# Mutating a nanobody against a DUF1330 domain-containing protein

The target was a DUF1330 domain-containing protein from Gammaproteobacteria.

Target sequence: MPAFLIVHSKLTDADAFEHYVKAAGPSLERYQGTYLLGGSLSEVLEGSHDKDRTVIFQFPSIEDAKSWYQSEEYRSVKPLREHTGAFDFVLVNSF

Starting nanobody, numbered sequentially along the chain: QVQLVESGGGLVQAGGSLRLSCAASGFTIRDLVVGWYRQAPGKEREFVAAIVVDIALTYYADSVKGRFTISRDNAKNTVYLQMNSLKPEDTAVYYCAVLRAGLVKREEDYDYWGQGTQVTVSS

Predicted structure:
Amino acid sequence: MPAFLIVHSKLTDADAFEHYVKAAGPSLERYQGTYLLGGSLSEVLEGSHDKDRTVIFQFPSIEDAKSWYQSEEYRSVKPLREHTGAFDFVLVNSF
Amino acid sequence: QVQLVESGGGLVQAGGSLRLSCAASGFTIRDLVVGWYRQAPGKEREFVAAIVVDIALTYYADSVKGRFTISRDNAKNTVYLQMNSLKPEDTAVYYCAVLRAGLVKREEDYDYWGQGTQVTVSS
Repeated sequence: MPAFLIVHSKLTDADAFEHYVKAAGPSLERYQGTYLLGGSLSEVLEGSHDKDRTVIFQFPSIEDAKSWYQSEEYRSVKPLREHTGAFDFVLVNSF
Repeated sequence: QVQLVESGGGLVQAGGSLRLSCAASGFTIRDLVVGWYRQAPGKEREFVAAIVVDIALTYYADSVKGRFTISRDNAKNTVYLQMNSLKPEDTAVYYCAVLRAGLVKREEDYDYWGQGTQVTVSS
């Protein structure tokens, strides 16, 4: 059953973030995480939300997504994301 | 008018290099995926490479990894495919296409396609 990684972000250093993405991309692909959609905030219609960008990745399962996030491959590059912005990583099961 | 225009194709010797361009007009590619597909005579169109333009996340077919590099220039509203170490098997018409949402390697999810540019690699 597919799982979705929803990443909300607010970037403060786009060039450093791009460097992180280039380094992290191979690990994401190894665990079969793939881009599904992305966009920028238009407006908050209800509730509160403090990020202005969203990207959604699909994984074959929640176990694949967790394994990716906890992998040495990802953990070795995760520090490159520090100081590039603020992030919410939200993992969602499909119904 | 909405257009995608590929350019940079041509005839090249095996081992050579070409750089393809995919220029968009009438819409902005920043929030899209831009993909490259190719079709050799008598074959089905196949995935080559794609970029999630906003974040520069890239994807490659196994057959081109290490030889091809996809990149973008947001100011020029253009995506590039740098093709190095070309082989006769790379001979095809190369198409760029855009995807708003969907699976990057699924041809059916791409919303709009360019007209294509011929790449011919001689041995």

All structures and outcomes here were computed, and none was measured in an experiment.

Round 1. We began with G to F at position 102, in the nanobody's CDR3, and predicted affinity decreased sharply. G102 had formed a backbone-to-backbone hydrogen bond with L36, on a strand of the target. With F, the complex could not be modelled reliably. Backbones must come close to pair, which probably left no room for a ring.

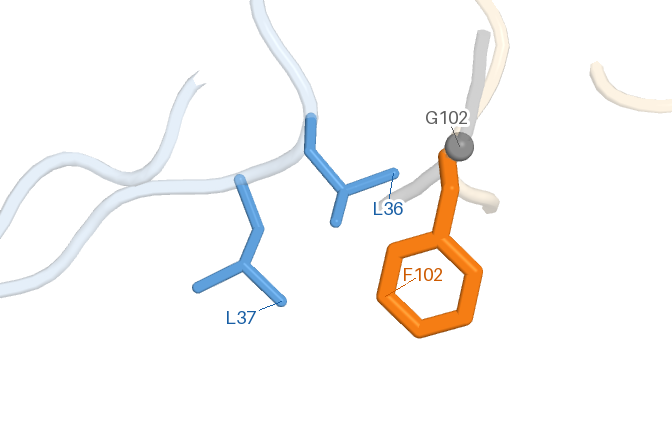
G to F at position 102 near target L36 and L37, with the old side chain in gray, the new one in orange and target residues in blue. Each close-up shows one of several predicted models, with close polar atoms joined by dashes; a bond that most other predictions lack is treated as absent in the text.

Round 2. With V to Y at position 52, in CDR2, the modelled interaction got much weaker. V52 had rested against the target's Y35, whereas the mutant had no trustworthy placement. The space there may have been too tight for an aromatic side chain.

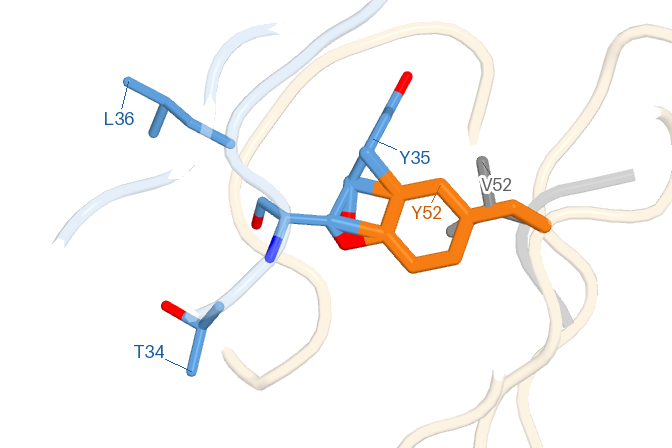
V to Y at position 52, with target T34, Y35 and L36.

Round 3. Y to E at position 59, also in CDR2, decreased predicted affinity. The nanobody's Y59 had both leaned on target Y35 and hydrogen-bonded to its backbone. E only grazed target G33, T34 and Y35, and the salt bridge from the nanobody's K105 to target E29 disappeared too.

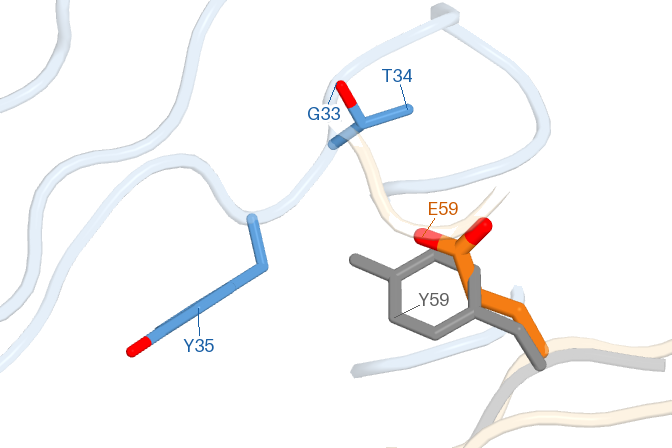
Y to E at position 59, with target G33, T34 and Y35.

Round 4. Next came V to W at position 52, and predicted affinity fell steeply. V's compact contact with target Y35 gave way to an uncertain binding mode. W is larger even than Y, so crowding was again a likely cause.

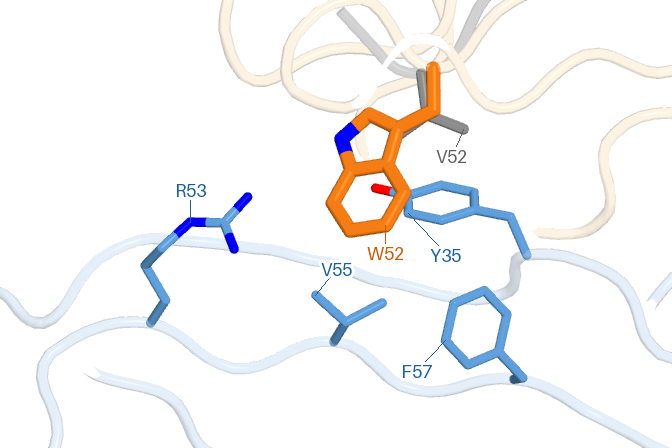
V to W at position 52, with target Y35, R53, V55 and F57.

Round 5. G to V at position 102 made the modelled interaction far weaker. Where G had paired with the backbone of target L36, V gave no dependable complex. Even a small branched side chain seemed too much here.

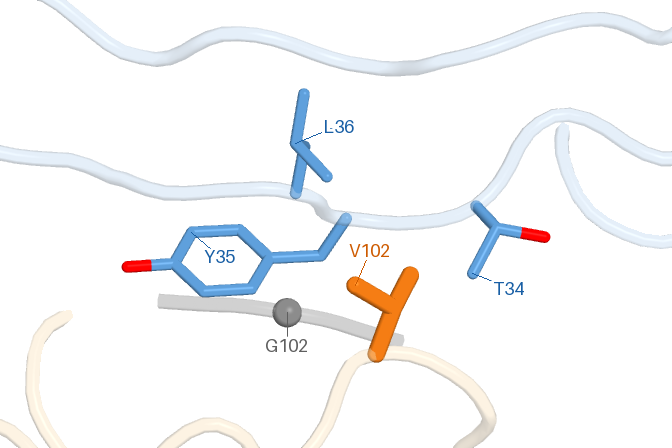
G to V at position 102, with target T34, Y35 and L36.

Round 6. After D to G at position 54, in CDR2, predicted affinity was about the same. D54 had formed a salt bridge with target R53, and G reached that residue through a backbone hydrogen bond instead. The charge pair apparently added little, perhaps because charged groups pay a price for shedding water. The starting design remained the running best.

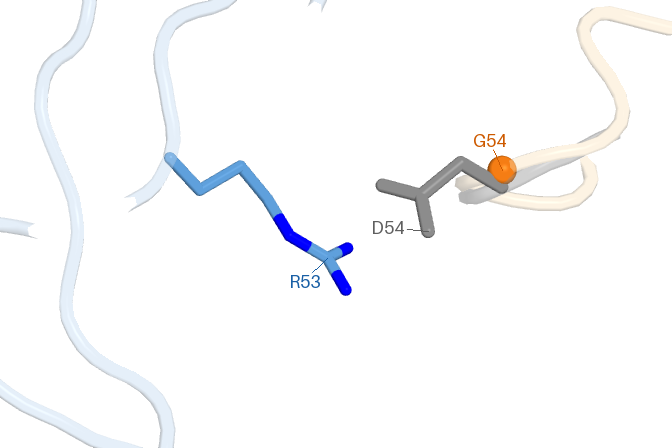
D to G at position 54, with target R53.

Round 7. The modelled interaction got weaker with V to I at position 33, in CDR1. Both residues lay against target Y35, but the nanobody's V104 lost its own contact with that residue. The extra carbon may have nudged a neighbor away from a shared surface.

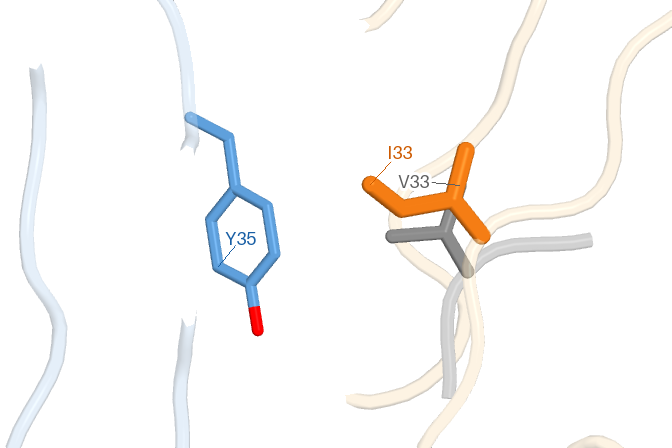
V to I at position 33, with target Y35.

Round 8. For G to I at position 102, predicted affinity decreased greatly. No convincing arrangement replaced the one in which G bonded to target L36. Like V, I branches right beside the backbone, which could obstruct a close approach.

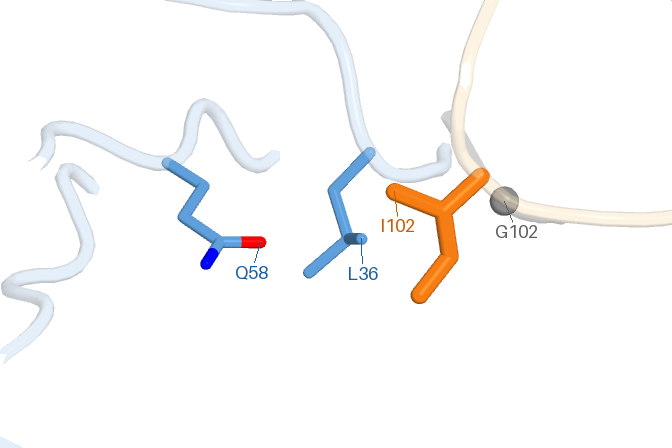
G to I at position 102, with target L36 and Q58.

Round 9. We tried A to F at position 56, in CDR2, and the modelled interaction weakened. A56 had sat against E18 on a target helix, and F touched both E18 and K22. The added contact does not explain the decline, though a large greasy ring may be a poor match for these charged residues.

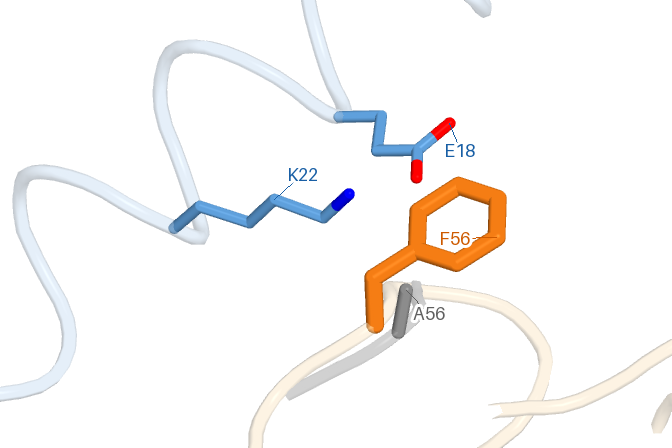
A to F at position 56, with target E18 and K22.

Round 10. Y to V at position 59 lowered predicted affinity. Y's hydrogen bond and packing with target Y35 were gone, V merely brushed target E29, and the nanobody's V104 also lost its hold on Y35. Like E, V presumably could not supply the reach and shape of Y.

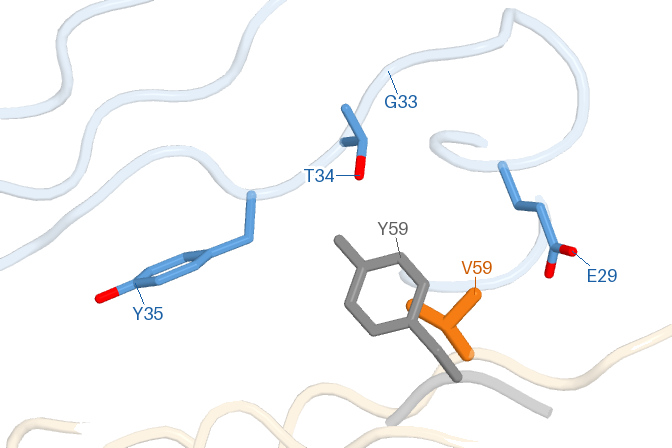
Y to V at position 59, with target E29, G33, T34 and Y35.

Round 11. R to Y at position 100, in CDR3, left the modelled interaction essentially unchanged. R had skimmed target Y35 and Y skimmed L37, so the position looked peripheral. A salt bridge from the nanobody's framework K65 to target E29 vanished at no evident cost. The mutation was not kept.

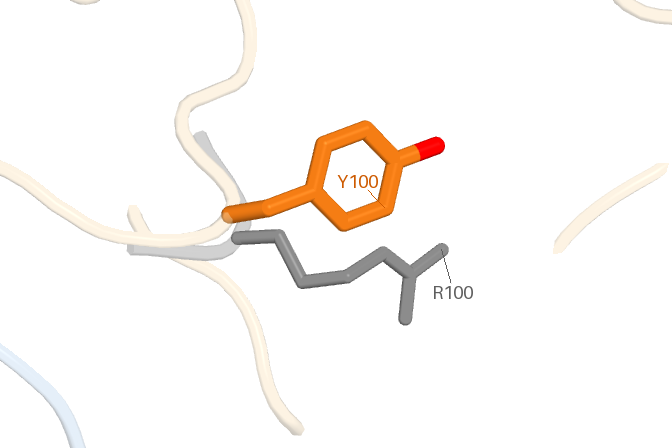
R to Y at position 100, with no target residue near enough to be drawn.

Round 12. G to L at position 102 brought a large decrease in predicted affinity. The complex, with its backbone bond to target L36, again became uncertain. L branches farther out than V or I, so the trouble seemed broader than branching: the site probably needed either the smallness of G or its backbone freedom.

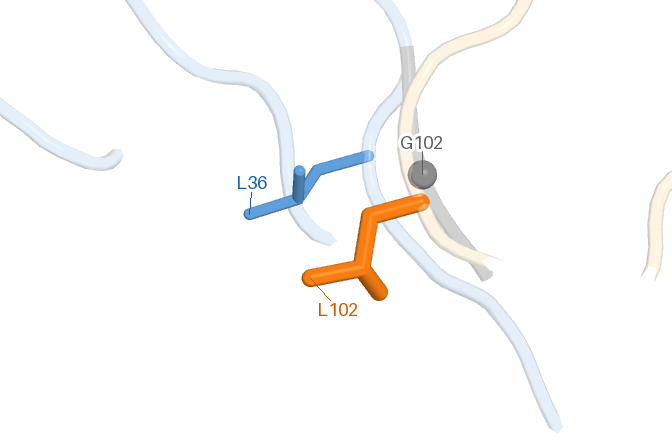
G to L at position 102, with target L36.

Round 13. With V to P at position 104, in CDR3, the modelled interaction got stronger. Both residues nestled against target Y35, so the contacts alone do not explain the gain. P restricts the backbone and may have steadied the loop in a suitable shape. This design became the running best.

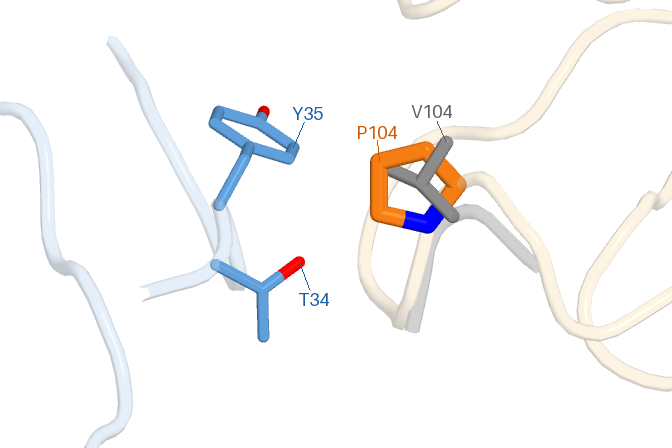
V to P at position 104, with target T34 and Y35.

Round 14. V to W at position 52, now made alongside P104, again sharply decreased predicted affinity. Exchanging V's contact with target Y35 for a bulky ring left the nanobody without a reliable placement. The CDR3 mutation had apparently made no extra room.

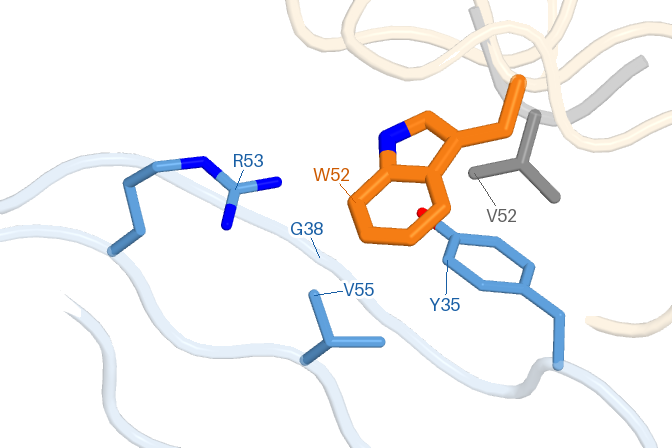
V to W at position 52, with target Y35, G38, R53 and V55.

Round 15. Predicted affinity held about level with D to N at position 54. The salt bridge to target R53 became a hydrogen bond. As with G, the negative charge appeared dispensable, but losing it brought no gain, so D stayed.

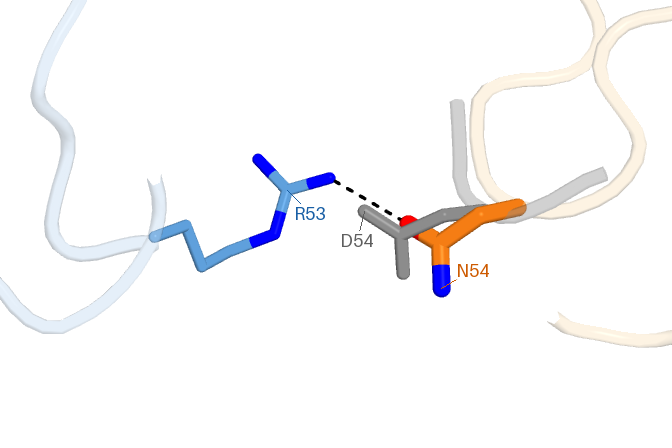
D to N at position 54, with target R53.

Round 16. K to R at position 105, in CDR3, made no appreciable difference to the modelled interaction. Each formed a salt bridge with E29 on a target helix, suggesting that either long, positive side chain would serve. We kept K.

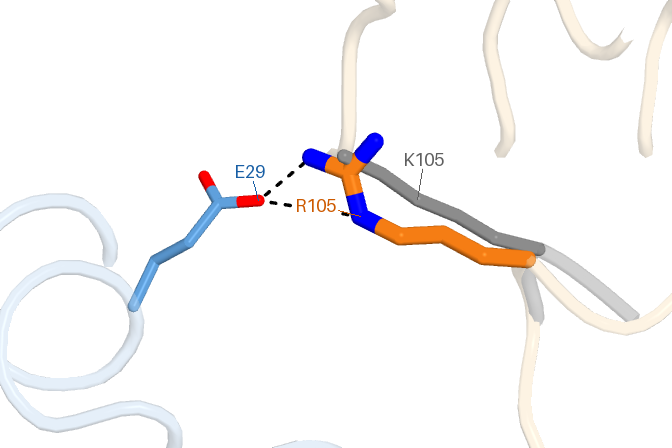
K to R at position 105, with target E29.

Round 17. Y to N at position 59 left the modelled interaction much weaker. Y had held target Y35 by packing and a hydrogen bond, while N yielded no credible complex. N can form hydrogen bonds but, like E and V, lacks the length and the ring that probably mattered here.

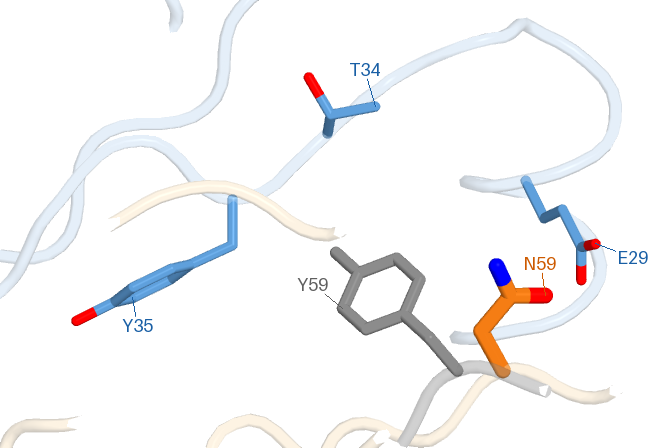
Y to N at position 59, with target E29, T34 and Y35.

Round 18. Predicted affinity increased with L to R at position 103, in CDR3. L had made only glancing contact with target T34, Y35, L36 and Q58, whereas R settled against T34. Its long stem may have supplied packing while its charged tip stayed in water. The mutation joined P104 in the running best.

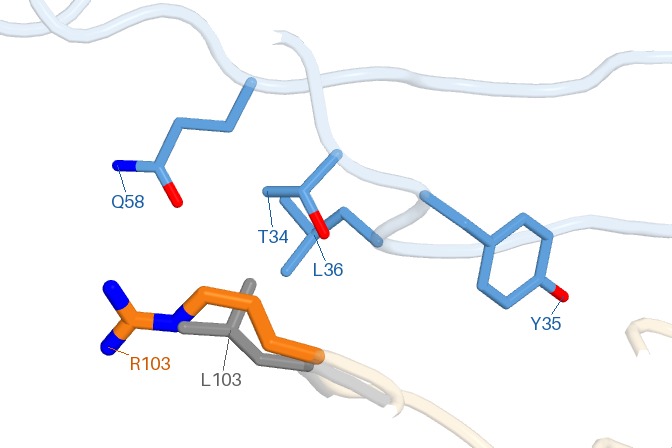
L to R at position 103, with target T34, Y35, L36 and Q58.

Round 19. D to L at position 54 strengthened the modelled interaction. In place of the salt bridge, L lay against target G39 and R53 and hydrogen-bonded to R53 through its own backbone. CDR1 also engaged: the nanobody's R30 bonded to target S40, while D31 touched G39 and bonded to the backbone of S40. Since G and N had made little difference, the gain probably came from nonpolar packing and these new contacts rather than from removing the charge. The mutation was kept.

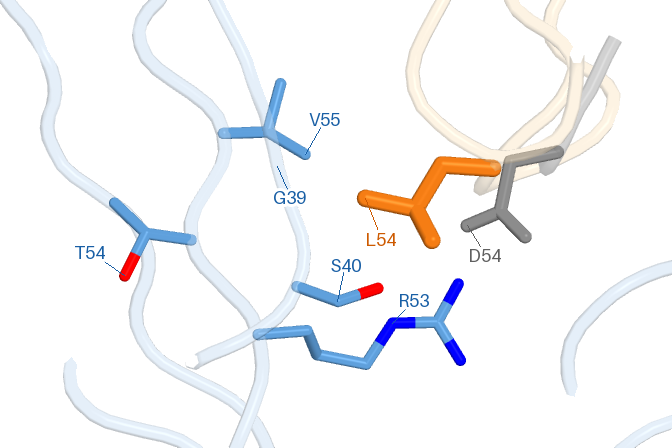
D to L at position 54, with target G39, S40, R53, T54 and V55.

The best design overall combined V to P at position 104, L to R at position 103 and D to L at position 54. Its interface was modelled with confidence, and its predicted affinity was far higher than at the start.

Final nanobody: QVQLVESGGGLVQAGGSLRLSCAASGFTIRDLVVGWYRQAPGKEREFVAAIVVLIALTYYADSVKGRFTISRDNAKNTVYLQMNSLKPEDTAVYYCAVLRAGRPKREEDYDYWGQGTQVTVSS

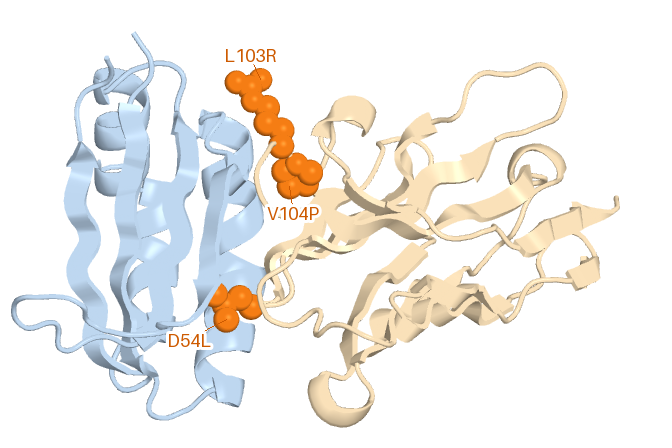
The final complex, with the target in pale blue, the nanobody in pale orange and the side chains that differ from the start as orange spheres.

So what did this target want? The predictions favored a close fit around its strand from T34 to L36: compact V at nanobody positions 33 and 52 and P at 104 against Y35, Y at 59 bonding to the backbone of Y35, G at 102 pairing with L36, and R at 103 along T34. Beside target G39 and R53, they favored a nonpolar L at 54 over a salt bridge, accompanied by polar contacts from R30 and D31 to target S40.

On the target's helical side, the favored design kept a small A at 56 against E18 and a positive side chain at 105 for E29. Its I55 and L57 covered target F17, V21, V55 and F57, and its R72 paired with E18, although those three nanobody positions were never varied. The predictions argued against adding bulk at 33, 52 or 56, shortening Y59, or replacing G102.